# Nanobody mutations at the surface of a DUF4873 protein

The target is a DUF4873 domain-containing protein from Streptomonospora litoralis.

Target sequence: MSGMGDGEEEYRGPATLVAGGVEASVEAHLAGHFDPLVGAYRWVGRVSPDPAADAAYAAGDTAVVLRTPEGHEGEGRLAEANVWGGYRVVGTGTPPFAVPHVVPGED

Starting nanobody, numbered sequentially: QVQLQESGGGLVQPGGSLRLSCAASGTGFRLFYMGWYRQAPGKERELVASIFSKSFIEYAESVEGRFTISRDNVKNTLYLQMNSLKPEDTAMYYCRDEDTESWGQGTQVTVSS

The predicted pose of the binder on its target:
């Protein structure tokens, strides 16, 4: 029995990845939650394979922006690709998806 | 800073099951992005499963449907339930804290008839 409000958010759908100054359309699976110990929102995801991500990663230019259709943007970093070439993206701070307001008294 | 210790490996017949545990200790251990990796002889270490949250769990295609990653935040323990084991699953299994990039020492899984 565990009672907790974890405040986790998830996004699955299309996104724009800006990598190495190039915009690319990708499919993204993203998730995040607020980390009270750091005092910041933390998020992670996987984006579908795209040549722009390949080129940026190969060049060591791993800073990226993800944007979802509602206009939310998040700054992140490319990490390793999986065996199908889809890159992991991690970020701290503003996520590229909507975060609902905090319910008072929930932790 | 975080220290990770795997356990639960062993020798098992094809079709059998094992449950691996990864106990986390150290100062400031917190809610975590964790993964299980494995390395077979002569091969590179590969991601088996990772967990960021209930909504973000990933599995390698080769283990999908057979393995389940989970964690117990009260015990600070990461788990990998491995069912329907195959000889191809034979490897040293490592847990990893994806935030600190810290590795455990590994636990051997051997699937042989």
């Amino acid at each position: 029995m565990s009672g907790m409000g974890d405040g986790e958010e998830e996004y699955r759908g299309p996104a724009t990845l800006v990598a190495g100054g190039v915009e690319a359309s990708v499919e993204a699976h993203l998730a995040g939650h607020f980390d009270p110990l750091v005092g910041a929102y933390r998020w992670v995801g996987r984006v579908s394979p795209d040549p722009a991500a390949d080129a940026a990663y190969a060049a060591g230019d791993t800073a990226v922006v993800l944007r979802t259709p509602e206009g939310h943007e998040g700054e992140g970093r490319l990490a390793e690709a999986n065996v199908w070439g889809g890159y992991r993206v991690v970020g701290t701070g503003t996520p590229p998806f909507a975060v609902p307001h905090v319910v008072p008294g929930e932790d | 800073q975080v220290q990770l210790q795997e356990s639960g490996g062993g020798l098992v017949q094809p079709g059998g099951s094992l449950r691996l545990s990864c106990a986390a200790s150290g100062t400031g251990f917190r809610l975590f992005y964790m993964g299980w990796y494995r390395q077979a002889p002569g091969k590179e270490r590969e991601l088996v499963a990772s967990i960021f949250s209930k909504s973000f769990i990933e599995y390698a295609e080769s283990v999908e449907g057979r393995f389940t990653i989970s964690r117990d935040n009260v015990k600070n323990t990461l788990y990998l339930q491995m069912n329907s084991l195959k000889p191809e699953d034979t490897a040293m299994y490592y847990c990893r804290d994806e935030d600190t990039e810290s590795w455990g020492q590994g636990t051997q899984v051997t699937v042989s008839s």

All structures and binding effects described here are computed, and none is measured.

## CDR3 and CDR2

Q: What does E98T do in CDR3 of the starting nanobody?

A: It is predicted to strengthen binding greatly. Binder E98 forms a salt bridge with target R88 but lies near the like-charged target E80. T98 instead hydrogen-bonds to R88 and packs against it. The pose shifts, and binder Y37 gains a hydrogen bond to E80. Relief of charge repulsion probably outweighs the lost salt bridge. This variant becomes the template for further mutations.

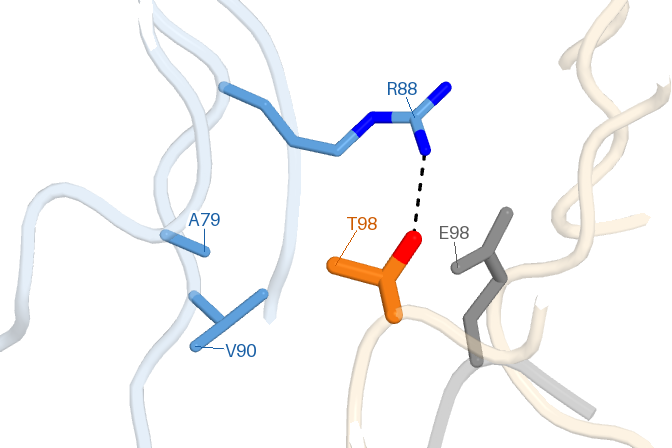
E98T near target A79, R88 and V90, with the old side chain gray, the new one orange and target residues blue. The close-ups each come from a single predicted structure, whose polar contacts are dashed; a bond that most other predictions lack is treated as absent in the text.

Q: How does S50G/S53I/T98N compare with this template?

A: It ranks far lower. Binder S50 and T98 both lose hydrogen bonds to target R88, which N98 only grazes. Binder I53 trades a hydrogen bond to target E8 for packing on target H33, and the pose shifts. Losing these polar anchors may be the cost.

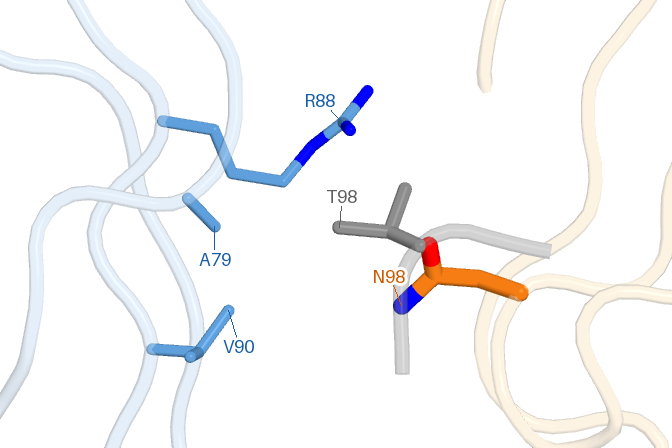
T98N with target A79, R88 and V90.

Q: What is the effect of S55T/R96Q/T98V?

A: Predicted binding is reduced. Binder V98 packs on target R88 and V90, and Q96 hydrogen-bonds to R88. However, target E80 loses its salt bridge with binder R96 and its hydrogen bond with Y37, while T55 scarcely reaches target E8. The new contacts apparently do not make up for neglecting these glutamates.

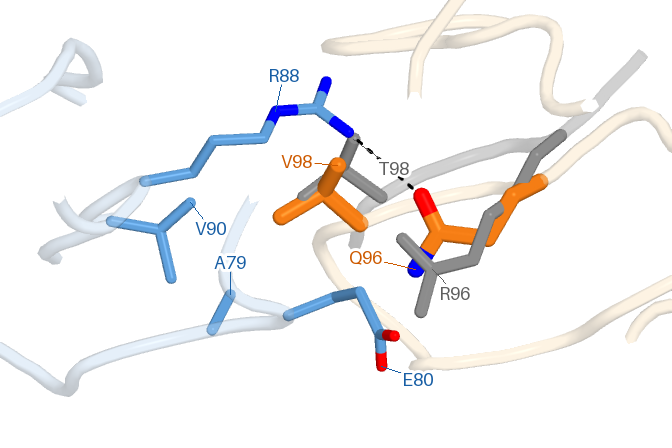
T98V and R96Q beside target A79, E80, R88 and V90.

Q: How does CDR2 respond to S50K/F52M/K54P?

A: The predicted effect is strongly negative, and no reliable pose emerges. In the template, binder F52 covers target A31, G32, H33 and V44, a patch that probably suits a flat ring. Lysine at 50 could repel target R88, and proline could distort the loop, but these effects cannot be separated.

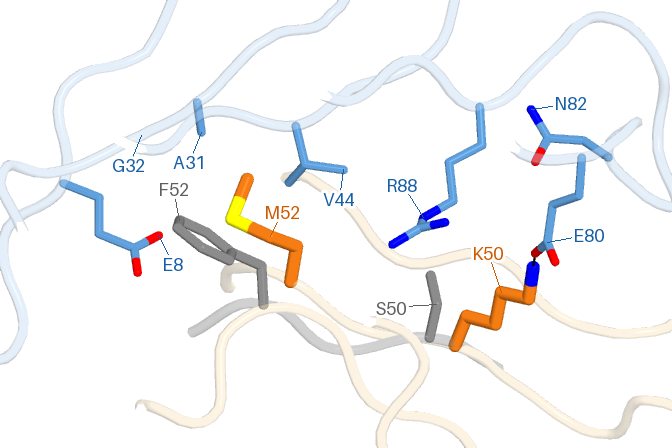
F52M and S50K among target E8, A31, G32, V44, E80, N82 and R88.

Q: What happens with D99E in CDR3?

A: Predicted binding is essentially unchanged. Binder E99 keeps the salt bridge with target R42 but drops a backbone hydrogen bond to target R77. Either acid seems able to pair with R42. The template retains D99.

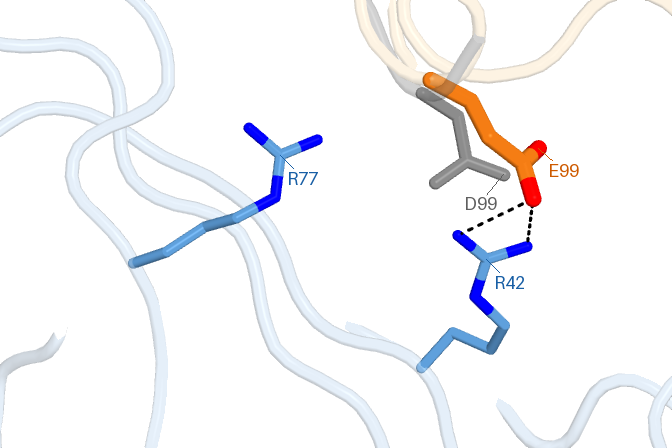
D99E next to target R42 and R77.

## CDR1 with its neighbouring loops

Q: What comes of Y33R/S50G/D99F?

A: This combination is predicted to be highly deleterious, and its placement is uncertain. Binder Y33 lies against target V44, R88 and V90 in the template, where an arginine would probably face repulsion. The variant also removes the binder's S50 hydroxyl and D99 charge, partners of target R88 and R42.

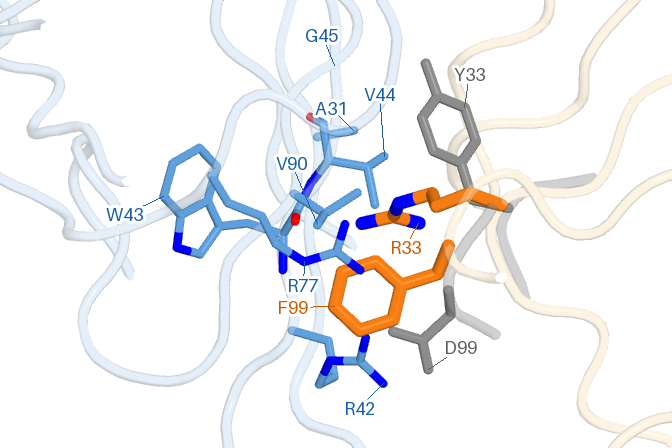
Y33R and D99F laid onto the template's pose, near target R42, V44, R77 and V90.

Q: Where does F32V/Y33D/Y59I rank?

A: It ranks lower. Binder D33 gains a salt bridge with target R88, but the rings of F32 and Y33 no longer cover target V44, and the pose shifts. Binder Y59 had little contact to lose. One plausible reading is that the charge pair does not replace the aromatic packing.

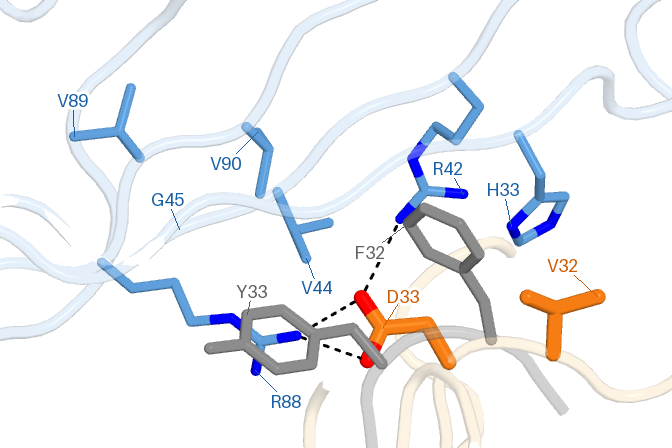
Y33D and F32V with target H33, R42, V44, R88 and V90.

Q: What does R30G/S53Y/R96I do?

A: It is predicted to weaken binding sharply, leaving no dependable pose. In the template, binder R30 packs on target L37, S53 hydrogen-bonds to target E8, and R96 pairs with target E80. Any of these losses could contribute.

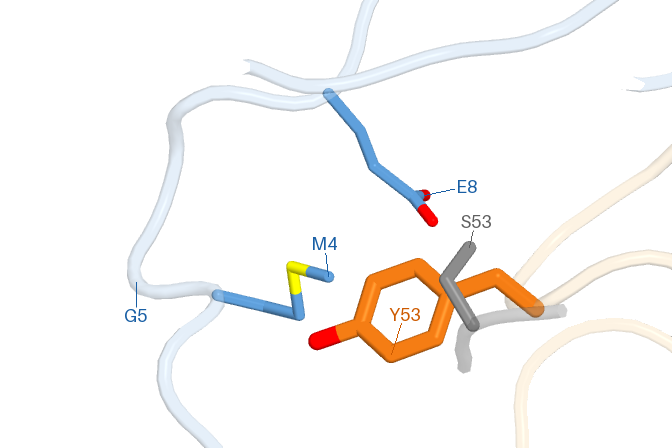
S53Y near target M4, G5 and E8.

## CDR2 and the framework

Q: How does S50Y/S53W/F56Y fare?

A: Predicted binding is improved. Both binder serines exchange hydrogen bonds for packing: Y50 rests on target R88, and W53 on target E8 and H33. Binder Y56 lies against target E10 and A31, while Y33 gains hydrogen bonds to target H33 and D35. Broad rings may suit these exposed side chains, though no single mutation can take the credit. All three enter the template.

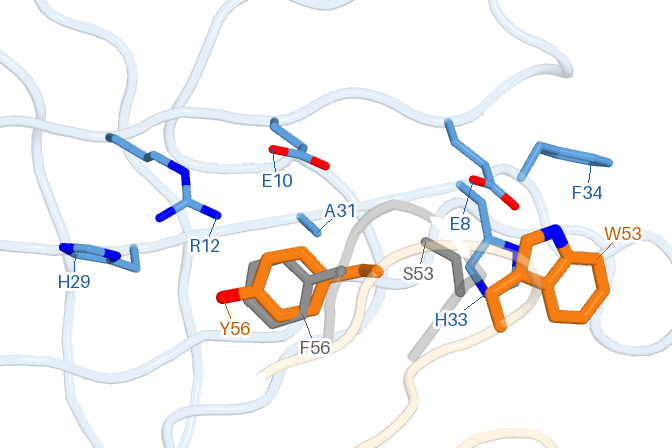
F56Y and S53W beside target E8, E10, R12, H29, A31 and H33.

Q: What follows from W53F alone?

A: Predicted binding is much reduced. Binder F53 still packs on target E8 and H33, but farther away the framework loses contacts: binder E44 with target N82, and binder L47 with target W84. The larger indole may help seat the whole nanobody, although the local contacts do not explain the drop.

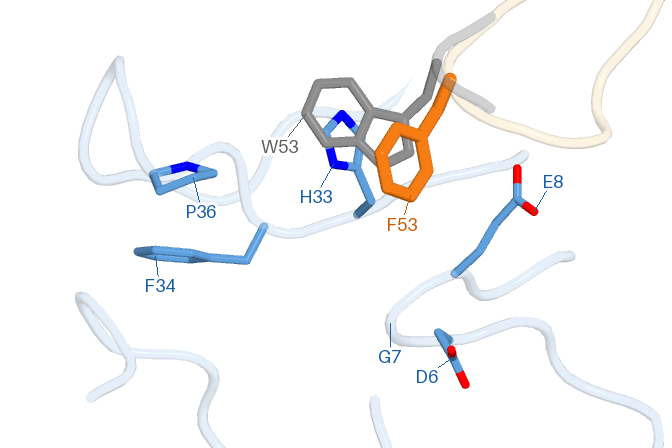
W53F with target D6, E8, H33, F34 and P36.

Q: What about W53Y/S55H/T98Y?

A: This variant ranks far below the template. Binder Y53 keeps the packing on target E8 and H33, and Y98 adds packing on target R88, but H55 loses the serine's hydrogen bond to E8. The same framework contacts disappear. Given W53F, removing the tryptophan may be sufficient explanation.

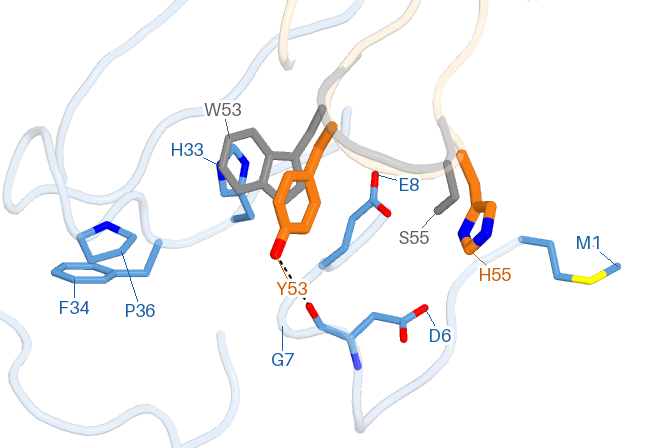
W53Y and S55H near target M1, D6, E8 and H33.

Q: How does Y33F/W53H/S55G compare?

A: The predicted effect is strongly negative, with no convincing pose. Binder F33 lacks the hydroxyl that probably bonds to target H33 and D35. The binder also loses its S55 hydroxyl, near target E8, and has a smaller ring at 53. Their separate costs are unknown.

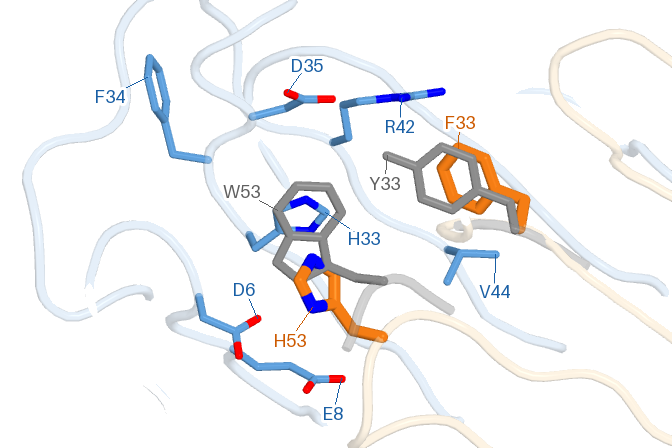
W53H and Y33F among target E8, H33, D35, R42 and V44.

Q: What is the result of Y50F?

A: It is predicted to weaken binding greatly. Binder F50 packs on target R88 just as tyrosine does, yet the framework again loses its contacts with target N82 and W84. The hydroxyl appears to matter, though it has no evident target partner to explain why.

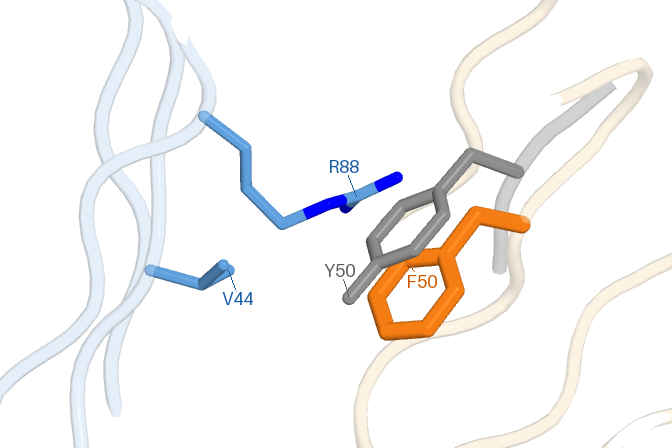
Y50F beside target V44 and R88.

Q: How does K54Q/Y56R/Y59H perform?

A: It ranks much lower and cannot be placed with confidence. In the template, binder K54 bonds to target E8 through the backbone, and Y56 packs on target E10 and A31, while Y59 only brushes target W84. Losing the ring at 56, or the lysine near the target's acidic N-terminus, could be responsible.

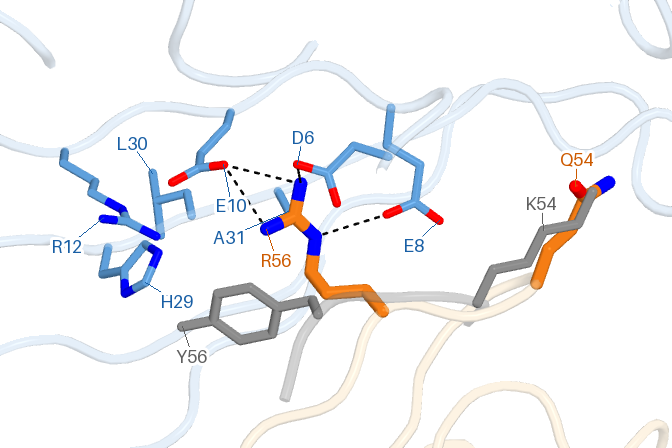
Y56R and K54Q with target D6, E8, E10, H29 and A31.

## Charged and aromatic positions across the loops

Q: What does S55K/R96K/E101D do?

A: It is predicted to be beneficial. Binder K55 packs on target E8 and forms a backbone hydrogen bond in place of the serine's bond. Binder K96 preserves the salt bridge with target E80, whereas D101 loses the one E101 makes with target R77. Binder F32 now packs on target H33, D35 and R42, as Y33 gives up its contacts there. Extra positive charge near the acidic N-terminus may help, but no variant isolates it. These mutations are carried forward.

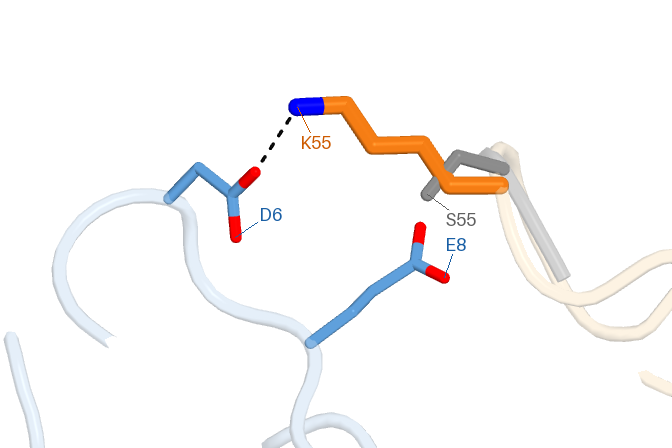
S55K near target D6 and E8.

Q: What is the outcome of R30L/Y50K/E58F?

A: Predicted binding is severely reduced, and no pose is trustworthy. The variant removes the salt bridges from binder R30 to target D35 and from binder E58 to target R46 and R88. It also swaps the ring at 50 for a positive charge near R88, so poorer charge matching is a likely cause.

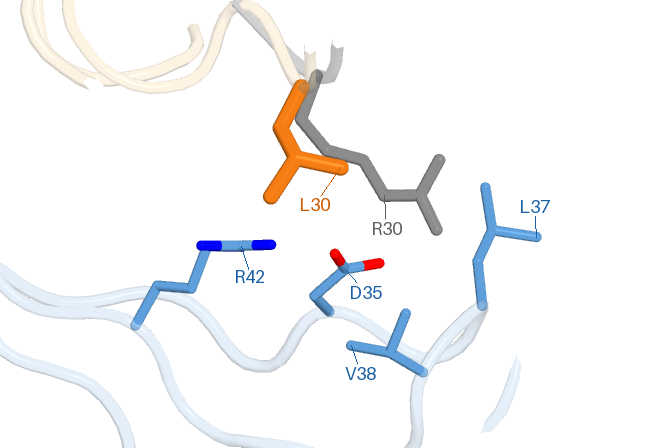
R30L laid onto the template's pose, with target D35, L37, V38 and R42.

Q: And F32E/Y50L/W53L?

A: This variant is predicted to be strongly deleterious, again without a reliable pose. Binder E32 would put an acid near target D35. The leucines replace the rings resting on target R88 and on target E8, H33 and D107, at positions where even phenylalanine ranks far lower.

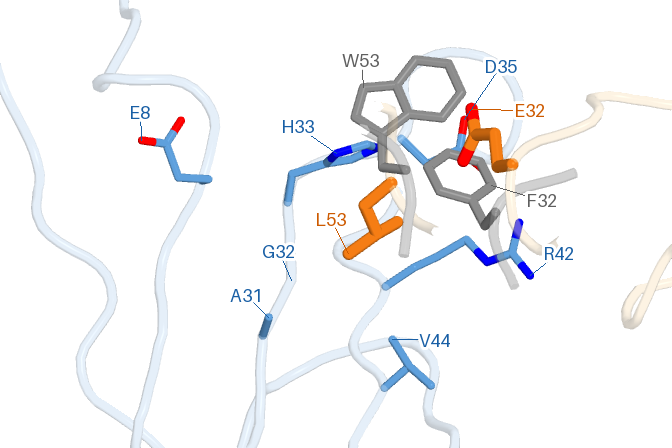
W53L and F32E among target E8, H33, D35, R42 and V44.

## The whole interface

The best design carries S50Y/S53W/S55K/F56Y/R96K/E98T/E101D. It ranks far above the starting nanobody, and its interface is predicted with confidence.

Final sequence: QVQLQESGGGLVQPGGSLRLSCAASGTGFRLFYMGWYRQAPGKERELVAYIFWKKYIEYAESVEGRFTISRDNVKNTLYLQMNSLKPEDTAMYYCKDTDTDSWGQGTQVTVSS

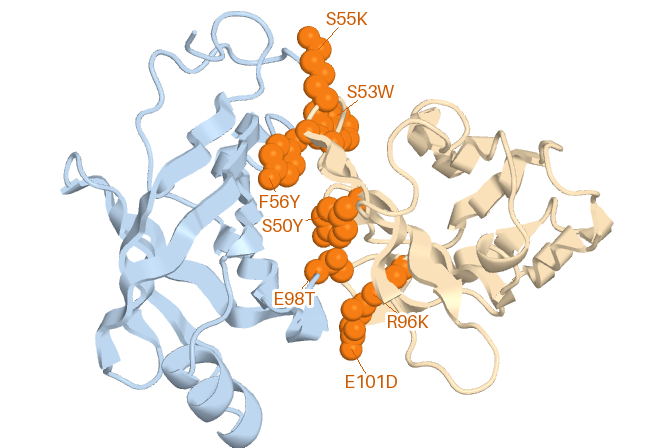
The final complex, with the target pale blue, the binder pale orange and side chains that differ from the start as orange spheres.

The predictions favor an aromatic CDR2. Binder Y50 rests on target R88, and W53 on target E8, H33 and D107; these have the most direct support, since phenylalanine alone at either position is predicted to be costly. Binder F52 and Y56 cover the patch around target A31 and V44, with F32 and Y33 extending the packing. In the framework, binder L47 meets target W84 and Y37 meets target E80.

Around the rings, the predictions favor matched charges, mostly on evidence from combined mutations. Basic binder residues suit position 30 (target D35), 54 and 55 (target E8 and D107), and 96 (target E80). Acids suit 58 (target R46 and R88) and 99 (target R42), where aspartate and glutamate rank alike. At 98, neutral threonine is favored over glutamate.

The changes to avoid, by these predictions, are shrinking the interface rings, removing the hydroxyl of binder Y50, stripping away several salt bridges, and placing like charges beside target E80 or R88.